Engineer: The starting design is a 78-residue minibinder against a bacterial phosphoribosyltransferase domain-containing protein.

Target: MLRTASLRSSRDRLTAAVKTIQNVQRAGEATFLTDGIYRDGQLFRFACSDLNERYARRRINWVVAYDSTSLPLASPLAYHLGTGLAVLQPSARGPLLDVNTIPAGNRILLVADILDRGTQLASAAAILRKSQGELIEIVTLLEIVASAGAKTLAPVCTYSVCQVG

Starting binder: SLDPLGHVLTLLIAIARVQAGLAGADELRRFHDAVKRLFIEGEADTSGVSDDDLEFIQVAYEYSAELLREAEERERRQ

Backbone model:
Amino acid sequence: MLRTASLRSSRDRLTAAVKTIQNVQRAGEATFLTDGIYRDGQLFRFACSDLNERYARRRINWVVAYDSTSLPLASPLAYHLGTGLAVLQPSARGPLLDVNTIPAGNRILLVADILDRGTQLASAAAILRKSQGELIEIVTLLEIVASAGAKTLAPVCTYSVCQVG
Amino acid sequence: SLDPLGHVLTLLIAIARVQAGLAGADELRRFHDAVKRLFIEGEADTSGVSDDDLEFIQVAYEYSAELLREAEERERRQ
């Protein structure tokens, strides 16, 4: 019974996941794809699990959200890893980070929802690299590969959960 | 090695984009083939992936294969 229900559930979950992505999808507008991932419990769990596995043994001390738009991705990761959580850019919500308070040698992830051209993230990375801490990696939910943002951010390592383009 | 669940998300995005006419067979084939290498041909370490998730991935892979055949056939007939 559970095995039969599991097979039917898997096809139903696939159909629902594809429909969720389609409902938020617009031609040329990658930003709405991230909303679709956040709204679907299975898609969101896949994204969070991907990051949890990647960082579980990397001794991360701080998960820093670029701004409030990246808190949906950053918060469950910080919770899972048991780290500090902060927001780098002033925004309407979130704990604002004073980079001068990061203890020396603390290991930092910078989290954003989308990696496009990378110019704003490069500025944020520069701020963190001037701190006493160590910026380990820039993490994004969705990378627009054609925009070559990973190259812009080099030599800082980047990781994206998923990609388009 | 790369965590495989992100590749599954990318495949789902490609499926949705092809069905909406926003991407062609080439994009779907690229991500279909990545999931094939990782999960079907065994290149990924899946020890941390539940049986239910592995079943979901298998179903998504099989569906993407069907969609890919149809998309490639349609493009050849043009």
């Amino acid at each position: 019974m559970l095995r039969t229900a599991s097979l039917r559930s898997s096809r139903d979950r696939l159909t629902a996941a594809v429909k969720t992505i389609q409902n938020v999808q617009r031609a040329g507008e990658a930003t709405f794809l991230t909303d679709g991932i956040y709204r679907d419990g299975q898609l969101f769990r896949f994204a969070c699990s991907d990051l949890n596995e990647r960082y579980a043994r990397r001794r991360i001390n701080w998960v820093v959200a670029y701004d409030s738009t990246s808190l949906p991705l950053a918060s469950p990761l910080a919770y899972h890893l048991g780290t500090g959580l902060a927001v780098l850019q002033p925004s309407a919500r979130g704990p604002l980070l004073d980079v001068n308070t990061i203890p020396a040698g603390n290991r930092i992830l910078l989290v954003a929802d989308i990696l496009d051209r990378g110019t704003q993230l490069a500025s944020a990375a520069a701020i963190l690299r001037k701190s006493q801490g160590e910026l380990i990696e820039i993490v994004t939910l969705l990378e627009i590969v054609a925009s070559a943002g990973a190259k812009t951010l080099a030599p800082v390592c980047t990781y994206s959960v998923c990609q388009v383009g | 090695s790369l965590d495989p669940l992100g590749h599954v998300l990318t495949l789902l995005i490609a499926i949705a984009r092809v069905q909406a006419g926003l991407a062609g067979a080439d994009e779907l084939r690229r991500f279909h083939d990545a999931v094939k290498r990782l999960f079907i041909e065994g290149e990924a370490d899946t020890s941390g992936v539940s049986d239910d998730d592995l079943e979901f991935i298998q179903v998504a892979y099989e569906y993407s294969a069907e969609l890919l055949r149809e998309a490639e056939e349609r493009e050849r007939r043009q």

How does it sit?

Analyst: Its first helix lies against target Val18, Ile21, Phe46 and Cys162. Its third follows the target helix from Ser6 to Leu14 and also reaches Phe46. All structures and outcomes here are computed, with each verdict resting on a predicted interface score rather than an assay. Each mutant is compared with the reference, the best design so far.

Engineer: What does isoleucine in place of Leu12 do in the binder's first helix?

Analyst: It is far superior by the score and becomes the reference. Leucine only grazes a hydrophobic patch, whereas isoleucine rests against target Leu14 and Leu43. Branching nearer the backbone probably fits this surface better.

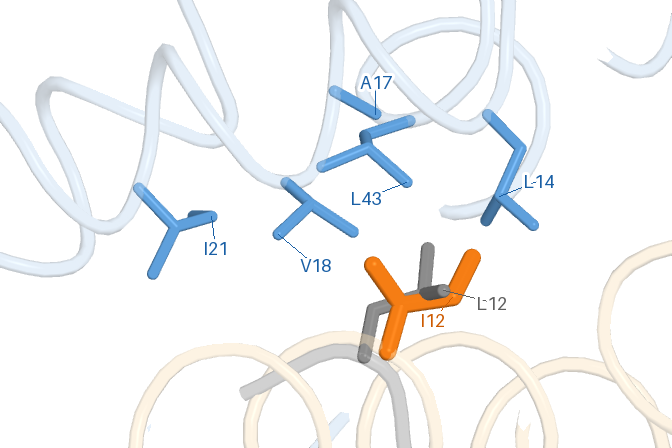
Isoleucine (orange) in place of Leu12 (gray), with target Leu14, Ala17, Val18, Ile21 and Leu43 in blue. Dashes in these pictures mark polar contacts in a single prediction; the description keeps to bonds found in a majority of the models.

Engineer: And alanine in place of Asp26, in the second helix?

Analyst: The score is essentially unchanged, so the reference stays. Neither residue keeps a steady contact with the target.

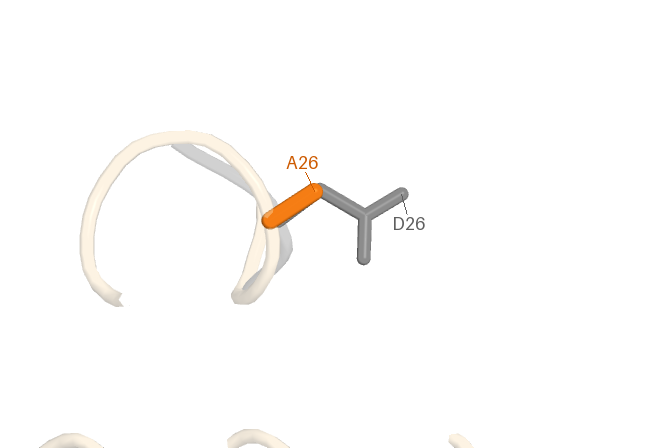
Alanine in place of Asp26, with no target residue near enough to draw.

Engineer: What about alanine in place of Gln19, in the first helix?

Analyst: That comes out about level and is not kept. A hydrogen bond to target Gln22 disappears, which suggests it contributes little.

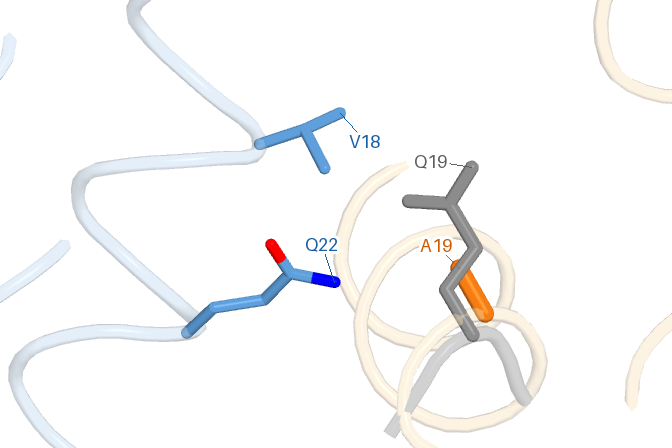
Alanine in place of Gln19, with target Val18 and Gln22.

Engineer: Suppose alanine in place of Asp26 comes with aspartate in place of Glu55, in the third helix.

Analyst: The pair is superior by the score, and both carry forward. Glutamate hydrogen-bonds to target Ser10. The shorter aspartate instead forms a salt bridge with target Arg3, hydrogen-bonds to Ser6 and lies against Leu7. Binder Asp52 also gains a bond to that Ser6. Since the alanine alone is neutral, the aspartate probably accounts for the gain.

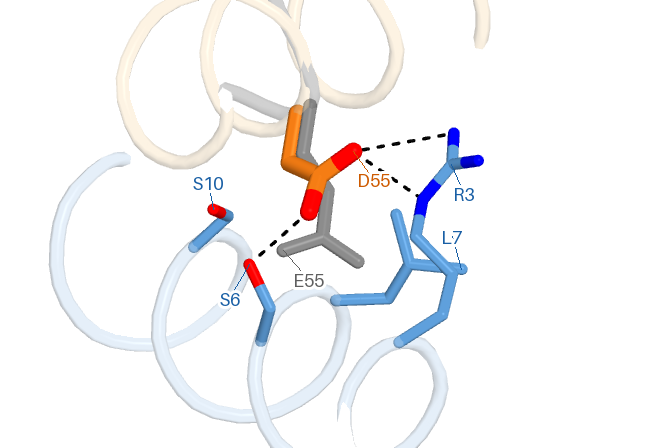
Aspartate in place of Glu55, with target Arg3, Ser6, Leu7 and Ser10.

Engineer: How does isoleucine in place of Glu27 fare, in the second helix?

Analyst: It roughly ties with the reference, which stays. Neither side chain holds a contact with the target.

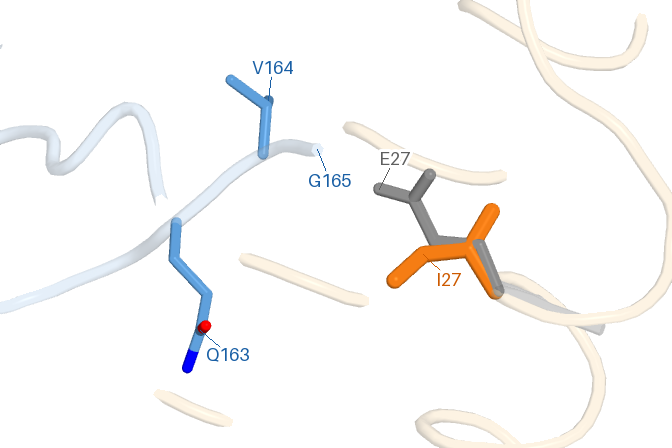
Isoleucine in place of Glu27, with target Gln163, Val164 and Gly165.

Engineer: And isoleucine in place of Thr10, in the first helix?

Analyst: By the score, this mutant is far inferior. Threonine hydrogen-bonds to the backbone of target Gln163, while isoleucine has no hydroxyl and only brushes target Asp50. Binder Asp3 and Leu5 lose contacts too, so that bond may help seat this end of the helix.

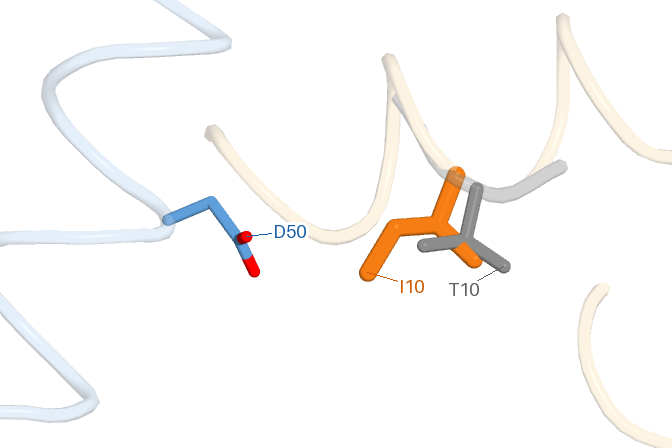
Isoleucine in place of Thr10 near target Asp50, with the old binder laid onto the new pose.

Engineer: What about glutamine in place of Glu27?

Analyst: It makes no real difference to the score and is not kept. Position 27 again has no steady target contact, so its charge seems unimportant.

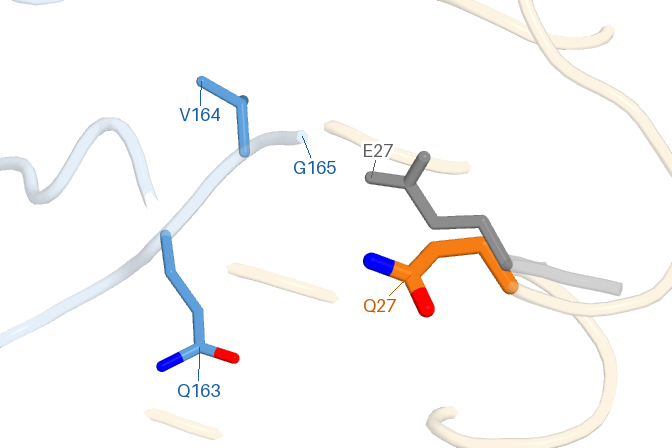
Glutamine in place of Glu27, with target Gln163, Val164 and Gly165.

Engineer: And serine in place of Ile13, in the first helix, together with glutamine in place of Glu27?

Analyst: That combination is inferior by the score. Serine retains the contact with target Cys162 and adds a hydrogen bond to the backbone of Gln163, but the pose shifts and binder Asp3 loses contacts. With the glutamine neutral alone, the likely cause is the loss of isoleucine's hydrophobic bulk.

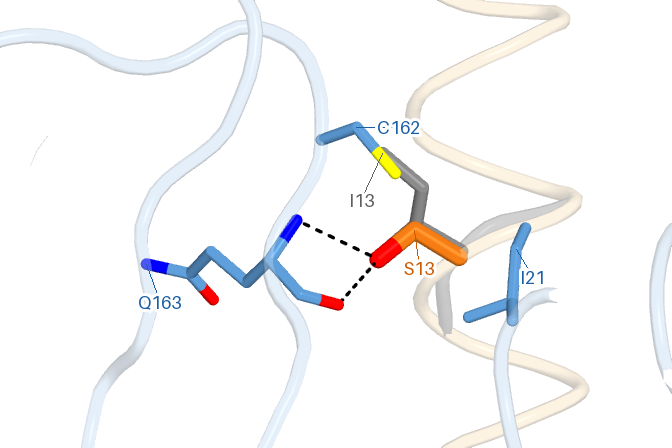
Serine in place of Ile13 near target Ile21, Cys162 and Gln163, with the old binder laid onto the new pose.

Engineer: What happens with histidine in place of Leu5 and tryptophan in place of Asp53, in the first and third helices?

Analyst: The result is far inferior by the score. Histidine keeps leucine's target neighbours, Phe46, Ser49 and Asp50, but is more polar. Tryptophan still meets target Phe46 but gives up aspartate's salt bridge to Arg45 and hydrogen bond to Gln42. Either mutation, or both, could be responsible.

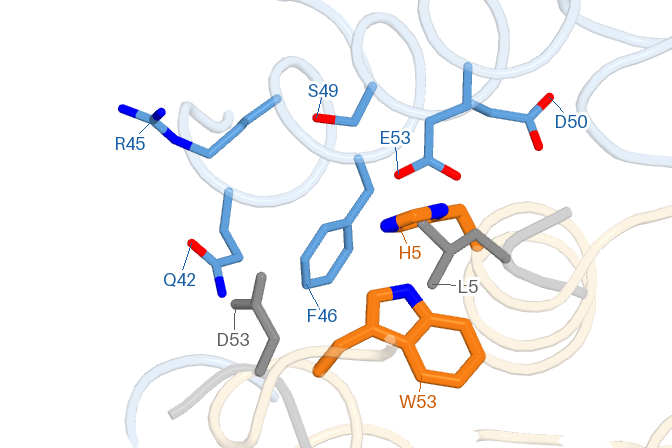
Histidine in place of Leu5 and tryptophan in place of Asp53, with target Gln42, Arg45, Phe46, Ser49 and Asp50.

Engineer: How about isoleucine in place of Val8, in the first helix?

Analyst: The two score alike, and valine stays. Both lean on target Phe46, which apparently accommodates the extra carbon. Nearby, binder Leu9 gains contacts while Leu5 loses some.

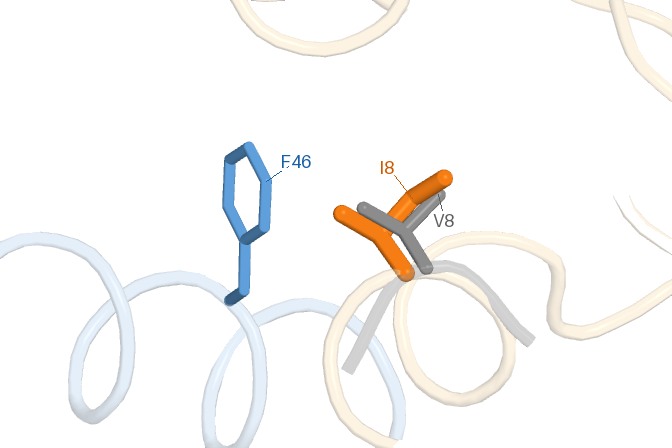
Isoleucine in place of Val8, with target Phe46.

Engineer: And methionine in place of Arg17, further along that helix?

Analyst: Methionine is inferior by the score. Both side chains only skim target Gln25 and Val164, so the contacts do not explain the drop.

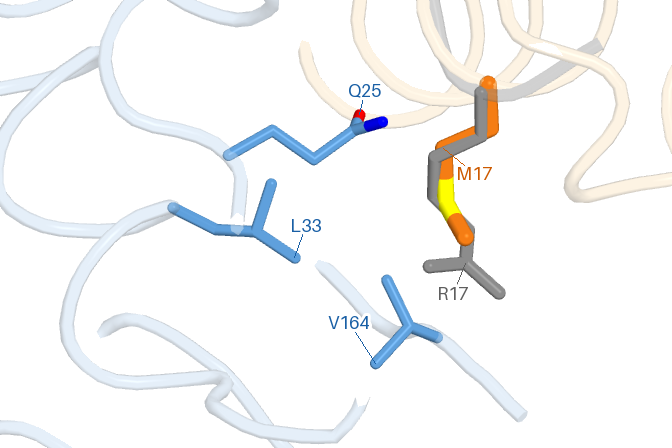
Methionine in place of Arg17, with target Gln25, Leu33 and Val164.

Engineer: What does methionine in place of Ile57 do in the third helix?

Analyst: The score ranks it inferior. Isoleucine sits against target Phe46, whereas methionine finds no lasting partner, and binder Asp3 and Gly6 also lose contacts. A compact, branched side chain may stay against the ring more readily than a flexible one.

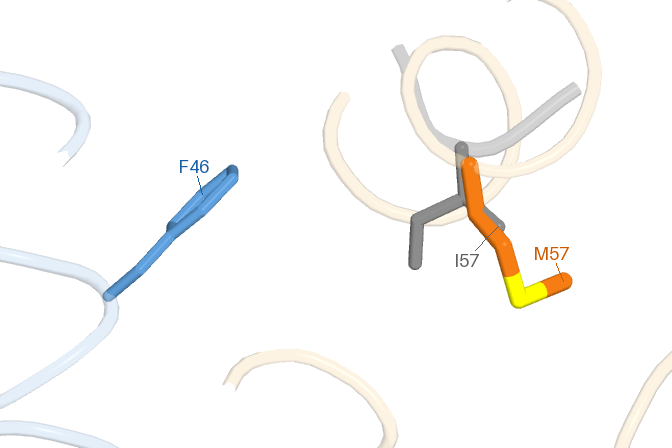
Methionine in place of Ile57, with target Phe46.

Engineer: And phenylalanine in place of Leu2, in the opening loop?

Analyst: It is on a par with the reference and is not adopted. Leucine lies against target Cys162 and Gln163, while phenylalanine just reaches Arg54. Binder Arg17 gains a contact with target Val164, which may offset the loss.

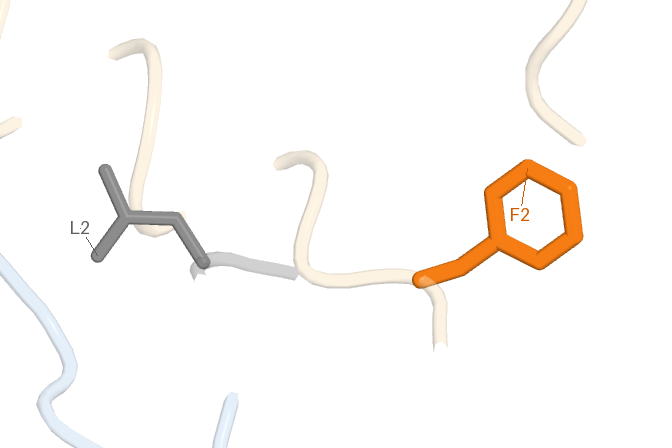
Phenylalanine in place of Leu2, with the old binder laid onto the new pose and no target residue near enough to draw.

Engineer: What about lysine in place of Leu22, in the loop after the first helix, plus glutamate in place of Asp55?

Analyst: Together they are inferior by the score. Lysine preserves the contact with target Gln25, but glutamate trades target Arg3, Ser6 and Leu7 for Ser10. Losing the salt bridge is a plausible cause, consistent with the earlier result at position 55, though lysine's effect is not isolated.

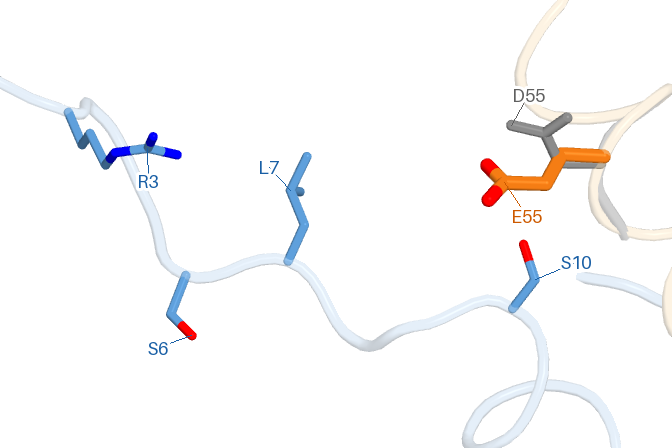
Glutamate in place of Asp55, with target Arg3, Ser6, Leu7 and Ser10.

Engineer: How does arginine in place of Ile15 fare, in the first helix?

Analyst: It is far inferior by the score. Isoleucine rests on target Val18, and with arginine the binder cannot be placed reliably. A long, charged side chain probably suits this hydrophobic spot poorly.

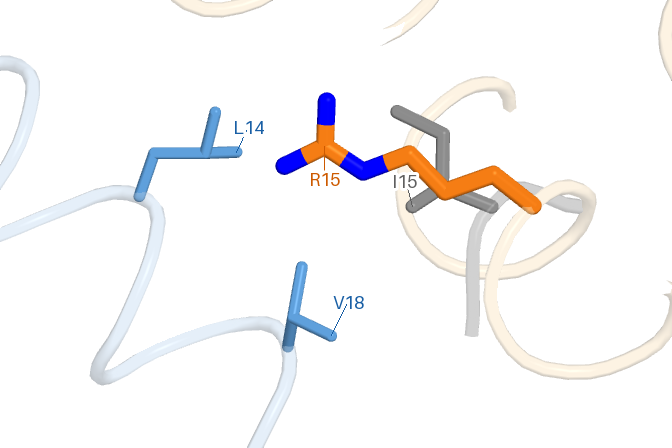
Arginine in place of Ile15 near target Leu14 and Val18, with the mutant laid onto the earlier design's pose.

Engineer: And glycine in place of Asp3, in the opening loop?

Analyst: This mutant is superior by the score and becomes the reference. Aspartate forms a salt bridge with target Arg54 but also lies near the like charge of target Asp50. Glycine removes both interactions and keeps the backbone hydrogen bond to target Tyr159, while binder Thr10 and Phe31 gain packing against target Gln163. Relief from repulsion or a freer backbone may outweigh the lost bridge.

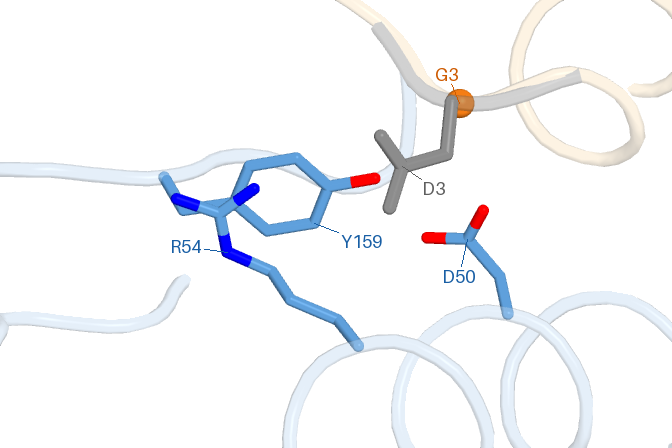
Glycine in place of Asp3, with target Asp50, Arg54 and Tyr159.

Engineer: Which design ranks highest overall?

Analyst: The one carrying Gly3, Ile12, Ala26 and Asp55. It is far superior to the start by the score, and its interface is predicted with confidence.

Final binder: SLGPLGHVLTLIIAIARVQAGLAGAAELRRFHDAVKRLFIEGEADTSGVSDDDLDFIQVAYEYSAELLREAEERERRQ

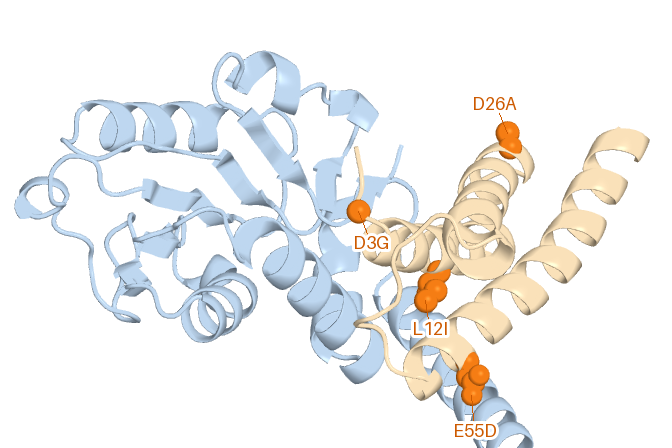
The final complex, with the target pale blue, the binder pale orange and side chains that differ from the start as orange spheres.

Engineer: So what does this target want from a binder?

Analyst: The predictions favor branched hydrophobic side chains across the middle of the interface: binder Ile12 against target Leu14 and Leu43, Ile15 against target Val18, Ile13 against target Cys162, and Ile57 against target Phe46. Around them, they favor short polar groups: Thr10 for the target's Gln163 backbone, Asp55 for target Arg3 and Ser6, and possibly Asp53 for target Gln42 and Arg45. Glycine is preferred over aspartate at binder position 3, near target Asp50, while binder positions 2, 8, 19, 26 and 27 tolerate the mutations tried.

On the binder, the predictions argue most strongly against arginine at 15, isoleucine at 10, and histidine at 5 paired with tryptophan at 53. They also disfavor methionine at 17 or 57 and, probably, serine at 13 and the longer acid at 55.